Student: Which surface of the target does this binder cover?

Tutor: A mostly helical stretch of a coiled-coil domain-containing protein from Desulfovibrionaceae, where nonpolar patches alternate with glutamines. The 92-residue minibinder lays its first helix along it, and its second helix reaches a loop at one end. All structures and binding effects here are computed, not measured.

Student: The target sequence is: MTTTTFDSLGYVRKLEEAGFTRQQAEAQVEAMREQLEAQRTALQRELDKYDEASRRELATKGDVQDVRLEIEKVRAEVERVRAELKTDIEKVKYDLLKWQIGGWLALAAIMAKGFGWLGF

The starting binder is: SEELLEAIAAQQRENDKIKLNLYKKSARQLRAKLLKQLRKLGASEKQLAMVDEAHNVKMQAIKEAWAVAESDLPPAEFLAEMPKHMAKIARL

Backbone model:
């Protein structure tokens, strides 16, 4: 119970509804969990190997190292800008009328300045 | 800048290809294990066919994602589109 994930419990039930016996469904879920863990471990190892090979290549080619470092900086910057933009978009939804009204007031002020001779 | 966006997309294409290769290998290993275990537990041919159908759906999703990873999509379009494919595979 304490080690069972949400996906495991629901998946066993779905397999039983599809016509598998409880024993067959549990065997499938166990095999899936084992394979997902093996996949996760293998993926981490492949990504670690790729990162290590890339860093060794960059260490022998300084110009390429500079480009990779710049790429990582831009990647981090893009993620930061995306997060800030998402937050700013939500805030701007509440202020949209204020900005529109402010824009109309600024335009009106510009036109009133141009017609200041009319007023007095 | 456009240069930096191209570099980000190229890095993501490479990472996604590594992931897709592992997903393909993992899917085939899981299918083999499931069929072996289900036969031991007396599964009918209909039940075994259900396993093969689920496998084929996942393999098709991987094939579609690979096509996107090898496509000539502009960097911005690739970065917007590819995560949808990877998320679909993760749900399968």
């Amino acid at each position: 119970m304490t080690t069972t994930t949400f996906d495991s419990l629901g998946y066993v039930r779905k397999l039983e509804e599809a016509g598998f016996t409880r024993q067959q469904a549990e065997a499938q879920v166990e095999a899936m969990r084992e394979q997902l863990e093996a996949q996760r471990t293998a993926l981490q190892r492949e990504l670690d190997k790729y990162d290590e090979a890339s860093r060794r290549e960059l260490a022998t080619k300084g110009d390429v190292q500079d480009v990779r470092l710049e790429i990582e900086k831009v990647r981090a910057e893009v993620e930061r800008v995306r997060a800030e933009l998402k937050t700013d978009i939500e805030k701007v939804k509440y202020d949209l009328l204020k900005w529109q009204i402010g824009g109309w007031l600024a335009l009106a002020a510009i036109m009133a300045k141009g017609f200041g001779w009319l007023g007095f | 800048s456009e240069e930096l966006l191209e570099a980000i997309a190229a890095q993501q294409r490479e990472n996604d290809k590594i992931k897709l290769n592992l997903y393909k290998k993992s899917a085939r290993q899981l299918r083999a294990k499931l069929l072996k275990q289900l036969r031991k537990l007396g599964a009918s041919e209909k039940q075994l066919a259900m396993v093969d159908e689920a496998h084929n759906v996942k393999m098709q999703a991987i094939k579609e994602a690979w096509a996107v990873a090898e496509s000539d999509l502009p960097p911005a379009e690739f970065l917007a589109e590819m995560p949808k494919h990877m998320a679909k595979i993760a749900r399968l």

The first round is p.Leu30Thr, where the binder's leucine rests against target Ala31, Met32 and Gln35. Does it cost us any binding?

Tutor: Yes, binding is predicted to fall, and the variant has no reliable placement on the target. Threonine is shorter and more polar, so it probably covers that patch less well. The starting binder remains our working design, the one each new variant is built on and compared with.

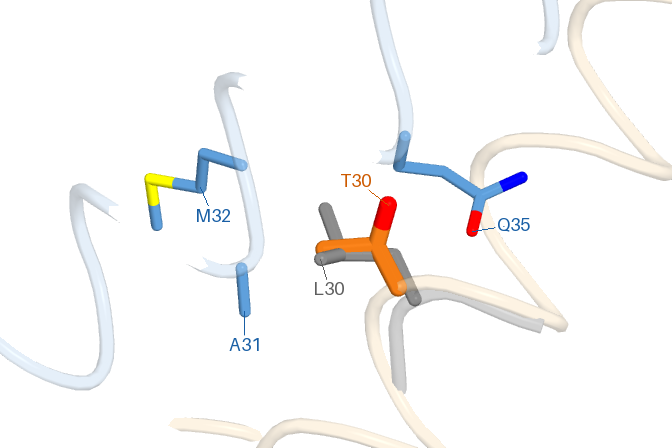
The p.Leu30Thr variant is overlaid on the earlier pose, with the old side chain gray, the new one orange, and target Ala31, Met32 and Gln35 blue. Dashes in these pictures mark polar contacts in a single prediction; the text goes by what most predictions agree on, which may be fewer bonds.

Student: Binder Leu22, in the first helix, touches target Ala42, Leu43 and Glu46. Does p.Leu22Val strengthen the binder's hold?

Tutor: Yes, predicted binding is much stronger, and this becomes the working design. Valine meets the same residues, but the binder shifts. Its Ile18 gains target Glu46 and its Arg91 reaches target Trp99, while its Gln47 loses a hydrogen bond to target Gln24 and its Met50 leaves target Ala18. The smaller side chain may let the helix settle more comfortably.

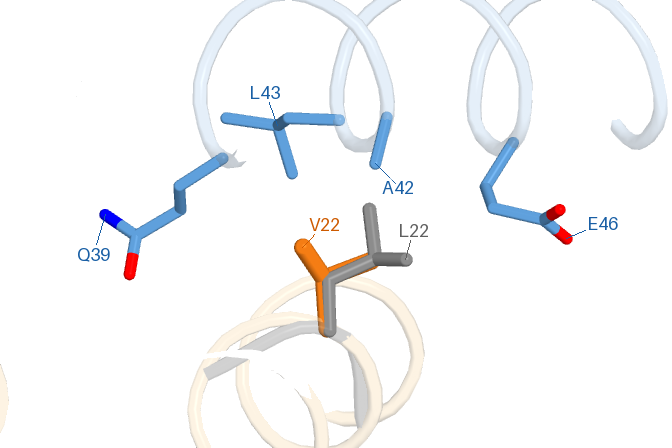
The p.Leu22Val site is shown by target Gln39, Ala42, Leu43 and Glu46, with the old binder overlaid on the new pose.

Student: Binder Lys33 hydrogen-bonds to target Gln35, and binder Lys46, in the second helix, touches target Leu118. Does p.Lys33Ala + p.Lys46Glu weaken or strengthen the association?

Tutor: It weakens it greatly in the prediction, leaving no dependable bound arrangement. Alanine cannot make that hydrogen bond and glutamate reverses a charge, so either mutation could be responsible.

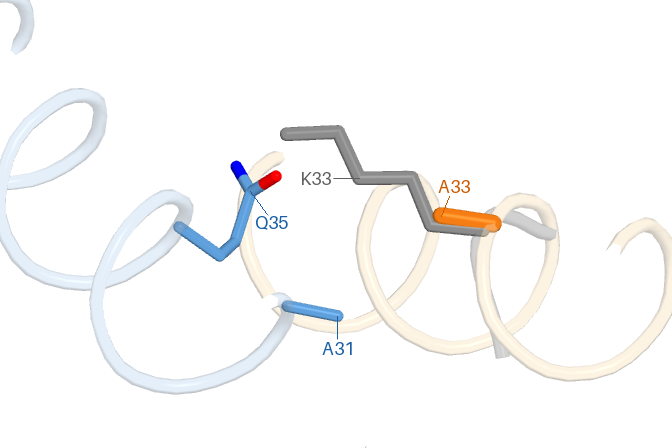
The p.Lys33Ala site is overlaid on the earlier pose beside target Ala31 and Gln35.

Student: Binder Leu30 still lies against target Ala31, Met32 and Gln35. Is p.Leu30Val expected to increase affinity?

Tutor: No, a large decrease is expected, and the binder's position becomes uncertain. Valine is nonpolar, so that property alone seems insufficient. Like threonine, it branches close to the backbone and probably lacks the reach this patch needs.

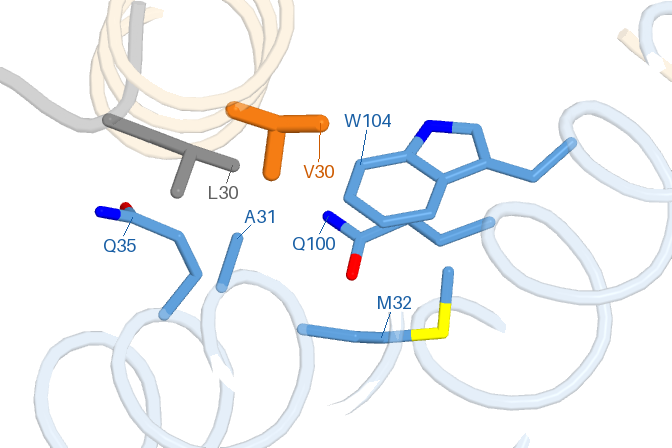
The p.Leu30Val site appears with target Ala31, Met32, Gln35, Gln100 and Trp104.

Student: Binder Ile18 touches target Glu46, Leu47 and Tyr50. Further along the helix, Leu41 touches target Gln23 and Gln24, and its backbone hydrogen-bonds to the latter. How does p.Ile18Arg + p.Leu41Asn change affinity?

Tutor: It probably lowers it. The binder docks differently, with Arg18 keeping only target Tyr50. Its Asn41 hydrogen-bonds to target Tyr11 and Gln28 and lies against Tyr11 and Leu15. The new polar contacts apparently fail to repay the lost nonpolar packing, though the two mutations cannot be judged separately.

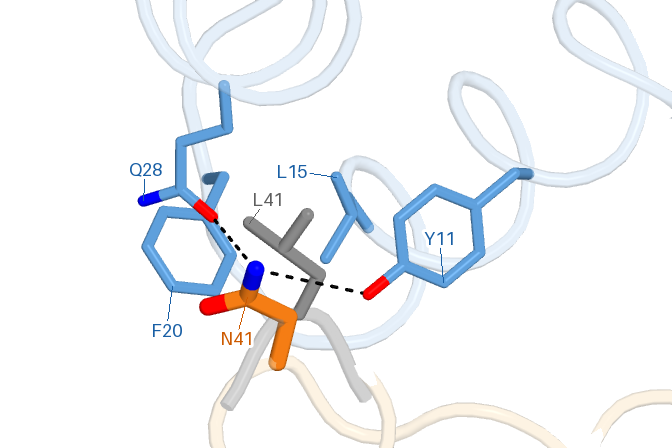
The p.Leu41Asn site is shown by target Tyr11, Leu15, Phe20 and Gln28, with the old binder overlaid on the new pose.

Student: In the second helix, binder Gln47 hydrogen-bonds to the backbone of target Gly19 and leans on Phe20, both in the loop. Binder Met50 now touches target Met111 and Phe115. Does p.Gln47Ser + p.Met50Ala cost us anything?

Tutor: Yes, a great deal of predicted binding, and no convincing complex emerges. Both side chains get shorter, which plausibly leaves this helix unable to reach its partners. Neither can be blamed alone.

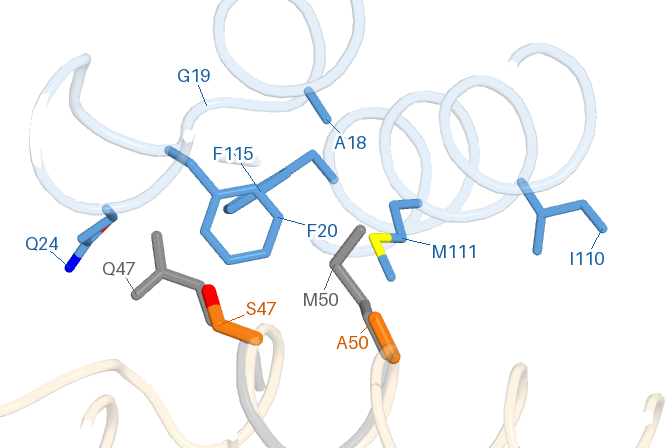
The p.Gln47Ser + p.Met50Ala variant is overlaid on the earlier pose near target Gly19, Phe20, Met111 and Phe115.

Student: What about changing only binder Gln47, the contact with target Gly19 and Phe20? Does p.Gln47Pro strengthen the hold?

Tutor: No, modelled binding gets far weaker, with no trustworthy pose. Proline cannot supply glutamine's hydrogen bond, and it may also distort the helix.

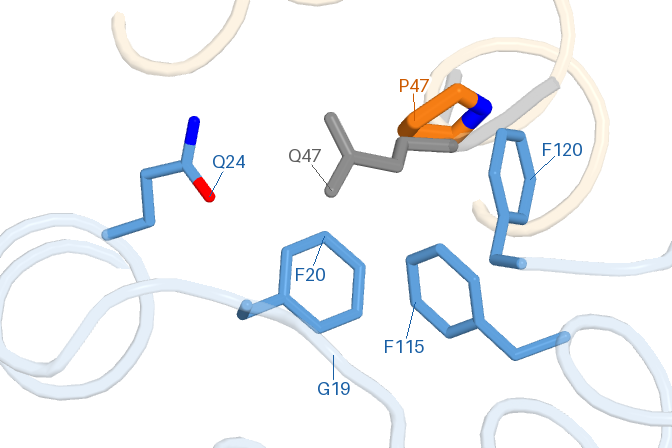
The p.Gln47Pro variant is overlaid on the earlier pose near target Gly19, Phe20 and Gln24.

Student: Binder Val22 sits against target Ala42, Leu43 and Glu46. Does p.Val22Gln weaken or strengthen the association?

Tutor: It is predicted to weaken it sharply, and the docking becomes unclear. A longer, polar side chain probably fits poorly against the alanine and leucine, where it would have to shed water.

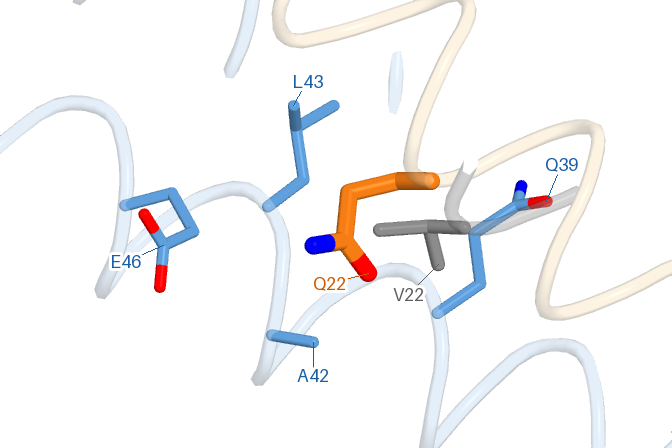
The p.Val22Gln site appears with target Gln39, Ala42, Leu43 and Glu46.

Student: Take binder Val22 on that same patch, together with binder Gln47 on target Gly19 and Phe20. Is p.Val22Ile + p.Gln47Glu expected to increase affinity?

Tutor: No, a steep drop is expected, without a well-defined complex. Isoleucine may crowd a spot that suits valine, while glutamate lacks the amide that can donate a hydrogen bond to the target backbone. Their separate effects are unknown.

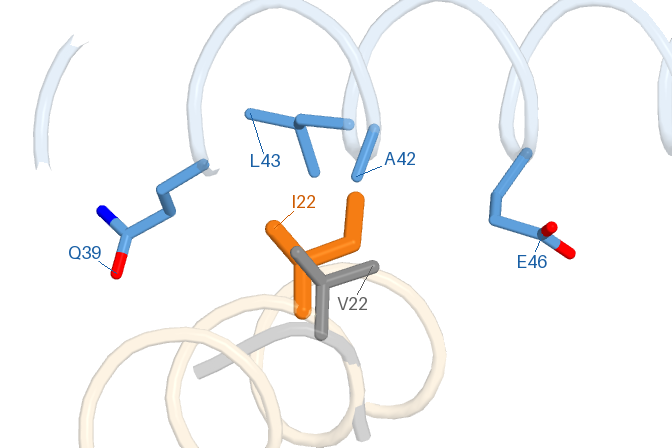
The p.Val22Ile site is overlaid on the earlier pose beside target Gln39, Ala42, Leu43 and Glu46.

Student: Binder Tyr23, in the first helix, lies against target Gln39. How does p.Tyr23Gln change affinity?

Tutor: It probably lowers it. The new glutamine only grazes target Gln39, although binder Gln47 regains its hydrogen bond to target Gln24. The broad aromatic ring likely offers a packing surface that glutamine cannot match.

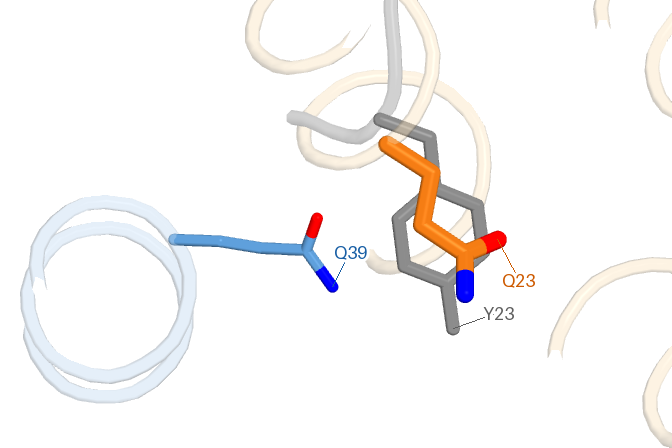
The p.Tyr23Gln site appears with target Gln39.

Student: Leu92, in the binder's terminal loop, just brushes target Leu107. Does p.Leu92Phe cost us any binding?

Tutor: No, predicted binding holds about level. Phenylalanine finds no consistent partner, suggesting this position contributes little. The working design still carries only p.Leu22Val.

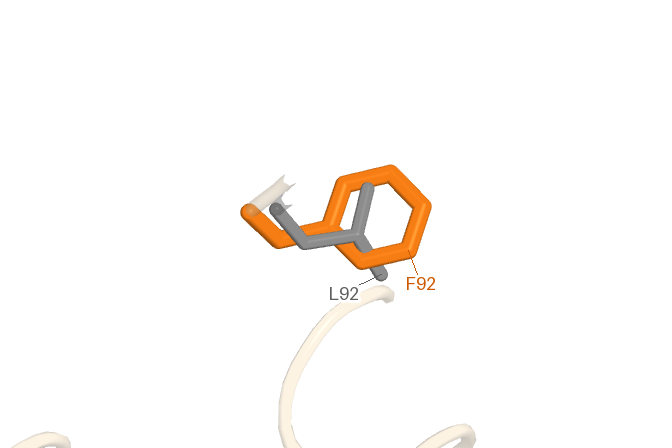
The p.Leu92Phe site is shown with the old binder overlaid on the new pose and no target residue near enough to draw.

Student: Binder Gln11, early in the first helix, has no stable contact with the target. Does p.Gln11Arg strengthen the hold?

Tutor: Yes, computed binding improves, and the mutation joins the working design. Arg11 lies against target Tyr50 and forms a salt bridge with Asp51. Elsewhere, binder Met50 regains target Ala18, and binder Arg91 leaves target Trp99. Arginine's length and positive charge probably extend the interface to an acidic partner.

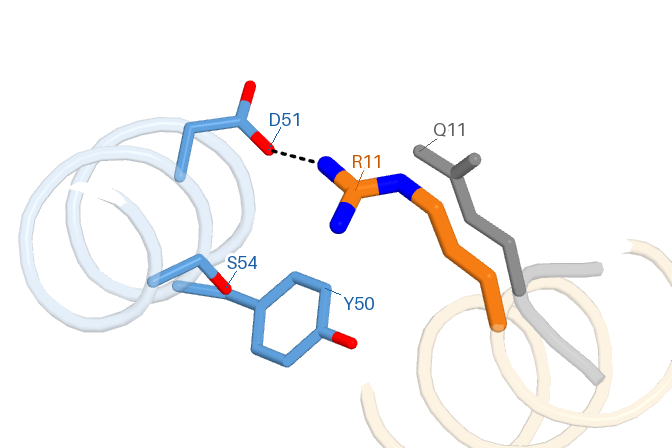
The p.Gln11Arg site appears with target Tyr50, Asp51 and Ser54.

Student: Binder Ile18 contacts target Glu46, Leu47 and Tyr50. Does p.Ile18Trp weaken or strengthen the association?

Tutor: It weakens the modelled association severely, and the binder cannot be placed with confidence. Tryptophan is probably too bulky to fit between the helices here.

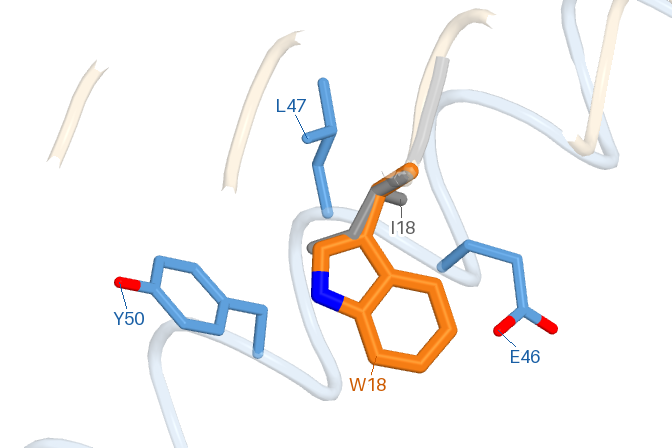
The p.Ile18Trp variant is overlaid on the earlier pose beside target Glu46, Leu47 and Tyr50.

Student: In the binder's first helix, Asn15 skims target Leu47 and Tyr50, and Leu34 touches target Gln28. Is p.Asn15Val + p.Leu34Lys expected to increase affinity?

Tutor: Yes, an increase is expected, and both enter the working design. Val15 sits against target Tyr50, while Lys34 keeps target Gln28 and adds Met32. Valine may give the ring a better nonpolar partner, and lysine's long chain may reach further across the surface. Either or both could account for the gain.

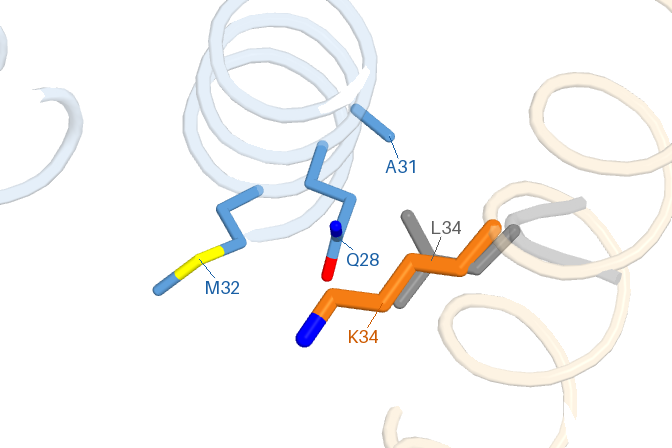
The p.Leu34Lys site is shown by target Gln28, Ala31 and Met32, with the old binder overlaid on the new pose.

Student: Returning to binder Leu30, on target Ala31, Met32 and Gln35, how does p.Leu30Gly change affinity?

Tutor: It probably lowers it. Glycine hardly reaches target Gln35, and the binder shifts. Its Ser26, Gln29 and Lys33 all lose their hydrogen bonds to that glutamine, though Lys33 gains a salt bridge with target Glu34. Leucine seems both to fill the patch and to keep its polar neighbors aligned.

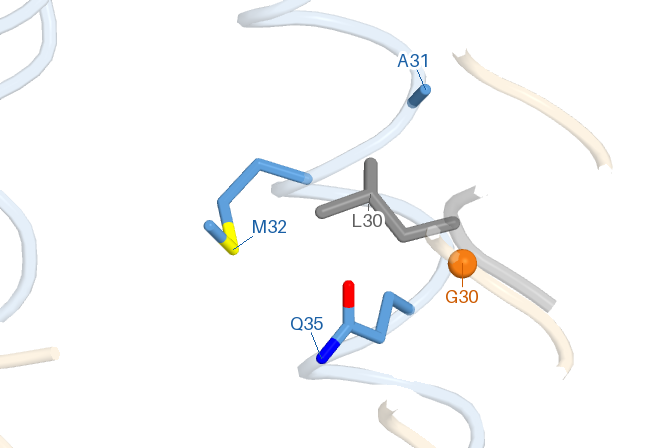
The p.Leu30Gly site appears with target Ala31, Met32 and Gln35.

Student: Binder Gln47 now hydrogen-bonds to target Gln24 and the Gly19 backbone, while resting on Phe20. Does p.Gln47Trp cost us anything?

Tutor: Yes, a large loss of binding is predicted, with no credible pose. The rigid ring probably cannot reproduce glutamine's hydrogen bonds in that space, so Gln47 stays.

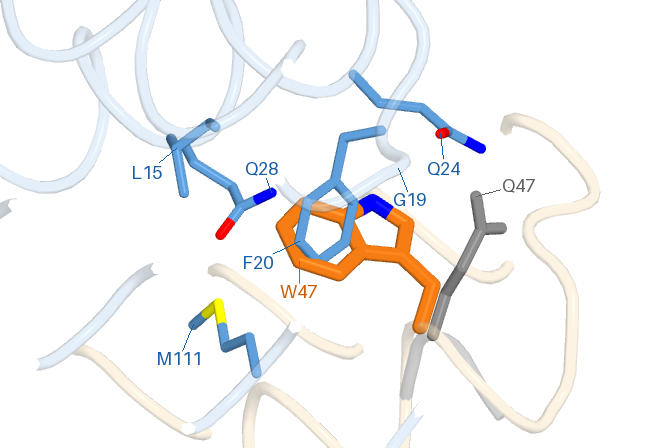
The p.Gln47Trp variant is overlaid on the earlier pose near target Gly19, Phe20 and Gln24.

Student: Which design comes out best overall?

Tutor: The one carrying p.Gln11Arg + p.Asn15Val + p.Leu22Val + p.Leu34Lys. It is predicted to bind far better than the start, with a confidently modelled interface. Its sequence is: SEELLEAIAARQREVDKIKLNVYKKSARQLRAKKLKQLRKLGASEKQLAMVDEAHNVKMQAIKEAWAVAESDLPPAEFLAEMPKHMAKIARL

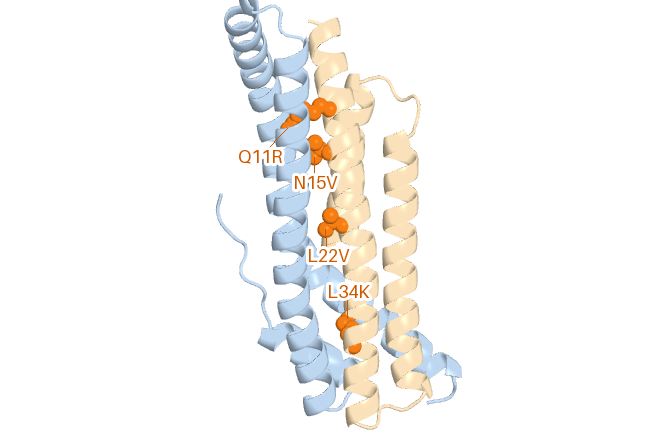
The whole final complex shows the target in pale blue and the binder in pale orange, with side chains that differ from the start as orange spheres.

Student: So what does this target want from a binder?

Tutor: The predictions favor a helix with carefully sized nonpolar side chains: compact Val22 against target Ala42 and Leu43, longer Leu30 against target Ala31 and Met32, and Ile18 beside target Tyr50. The same leucine-to-valine swap helps at 22 and hurts at 30.

Around these, they favor the ring of binder Tyr23 on target Gln39, and hydrogen bonds from binder Ser26, Gln29 and Lys33 to target Gln35. At one end, binder Arg11 pairs with target Asp51. At the other, binder Leu38 and Leu41 cover the area around target Gln24, and binder Gln47 holds the loop. Binder Val15 and Lys34 are supported only as a pair.

The predictions argue against shortening binder position 30, putting a long or polar residue at 22, adding a bulky ring at 18, or giving up the ring at 23. They also favor keeping glutamine at 47, since every variant that replaces it, alone or in a pair, fares far worse.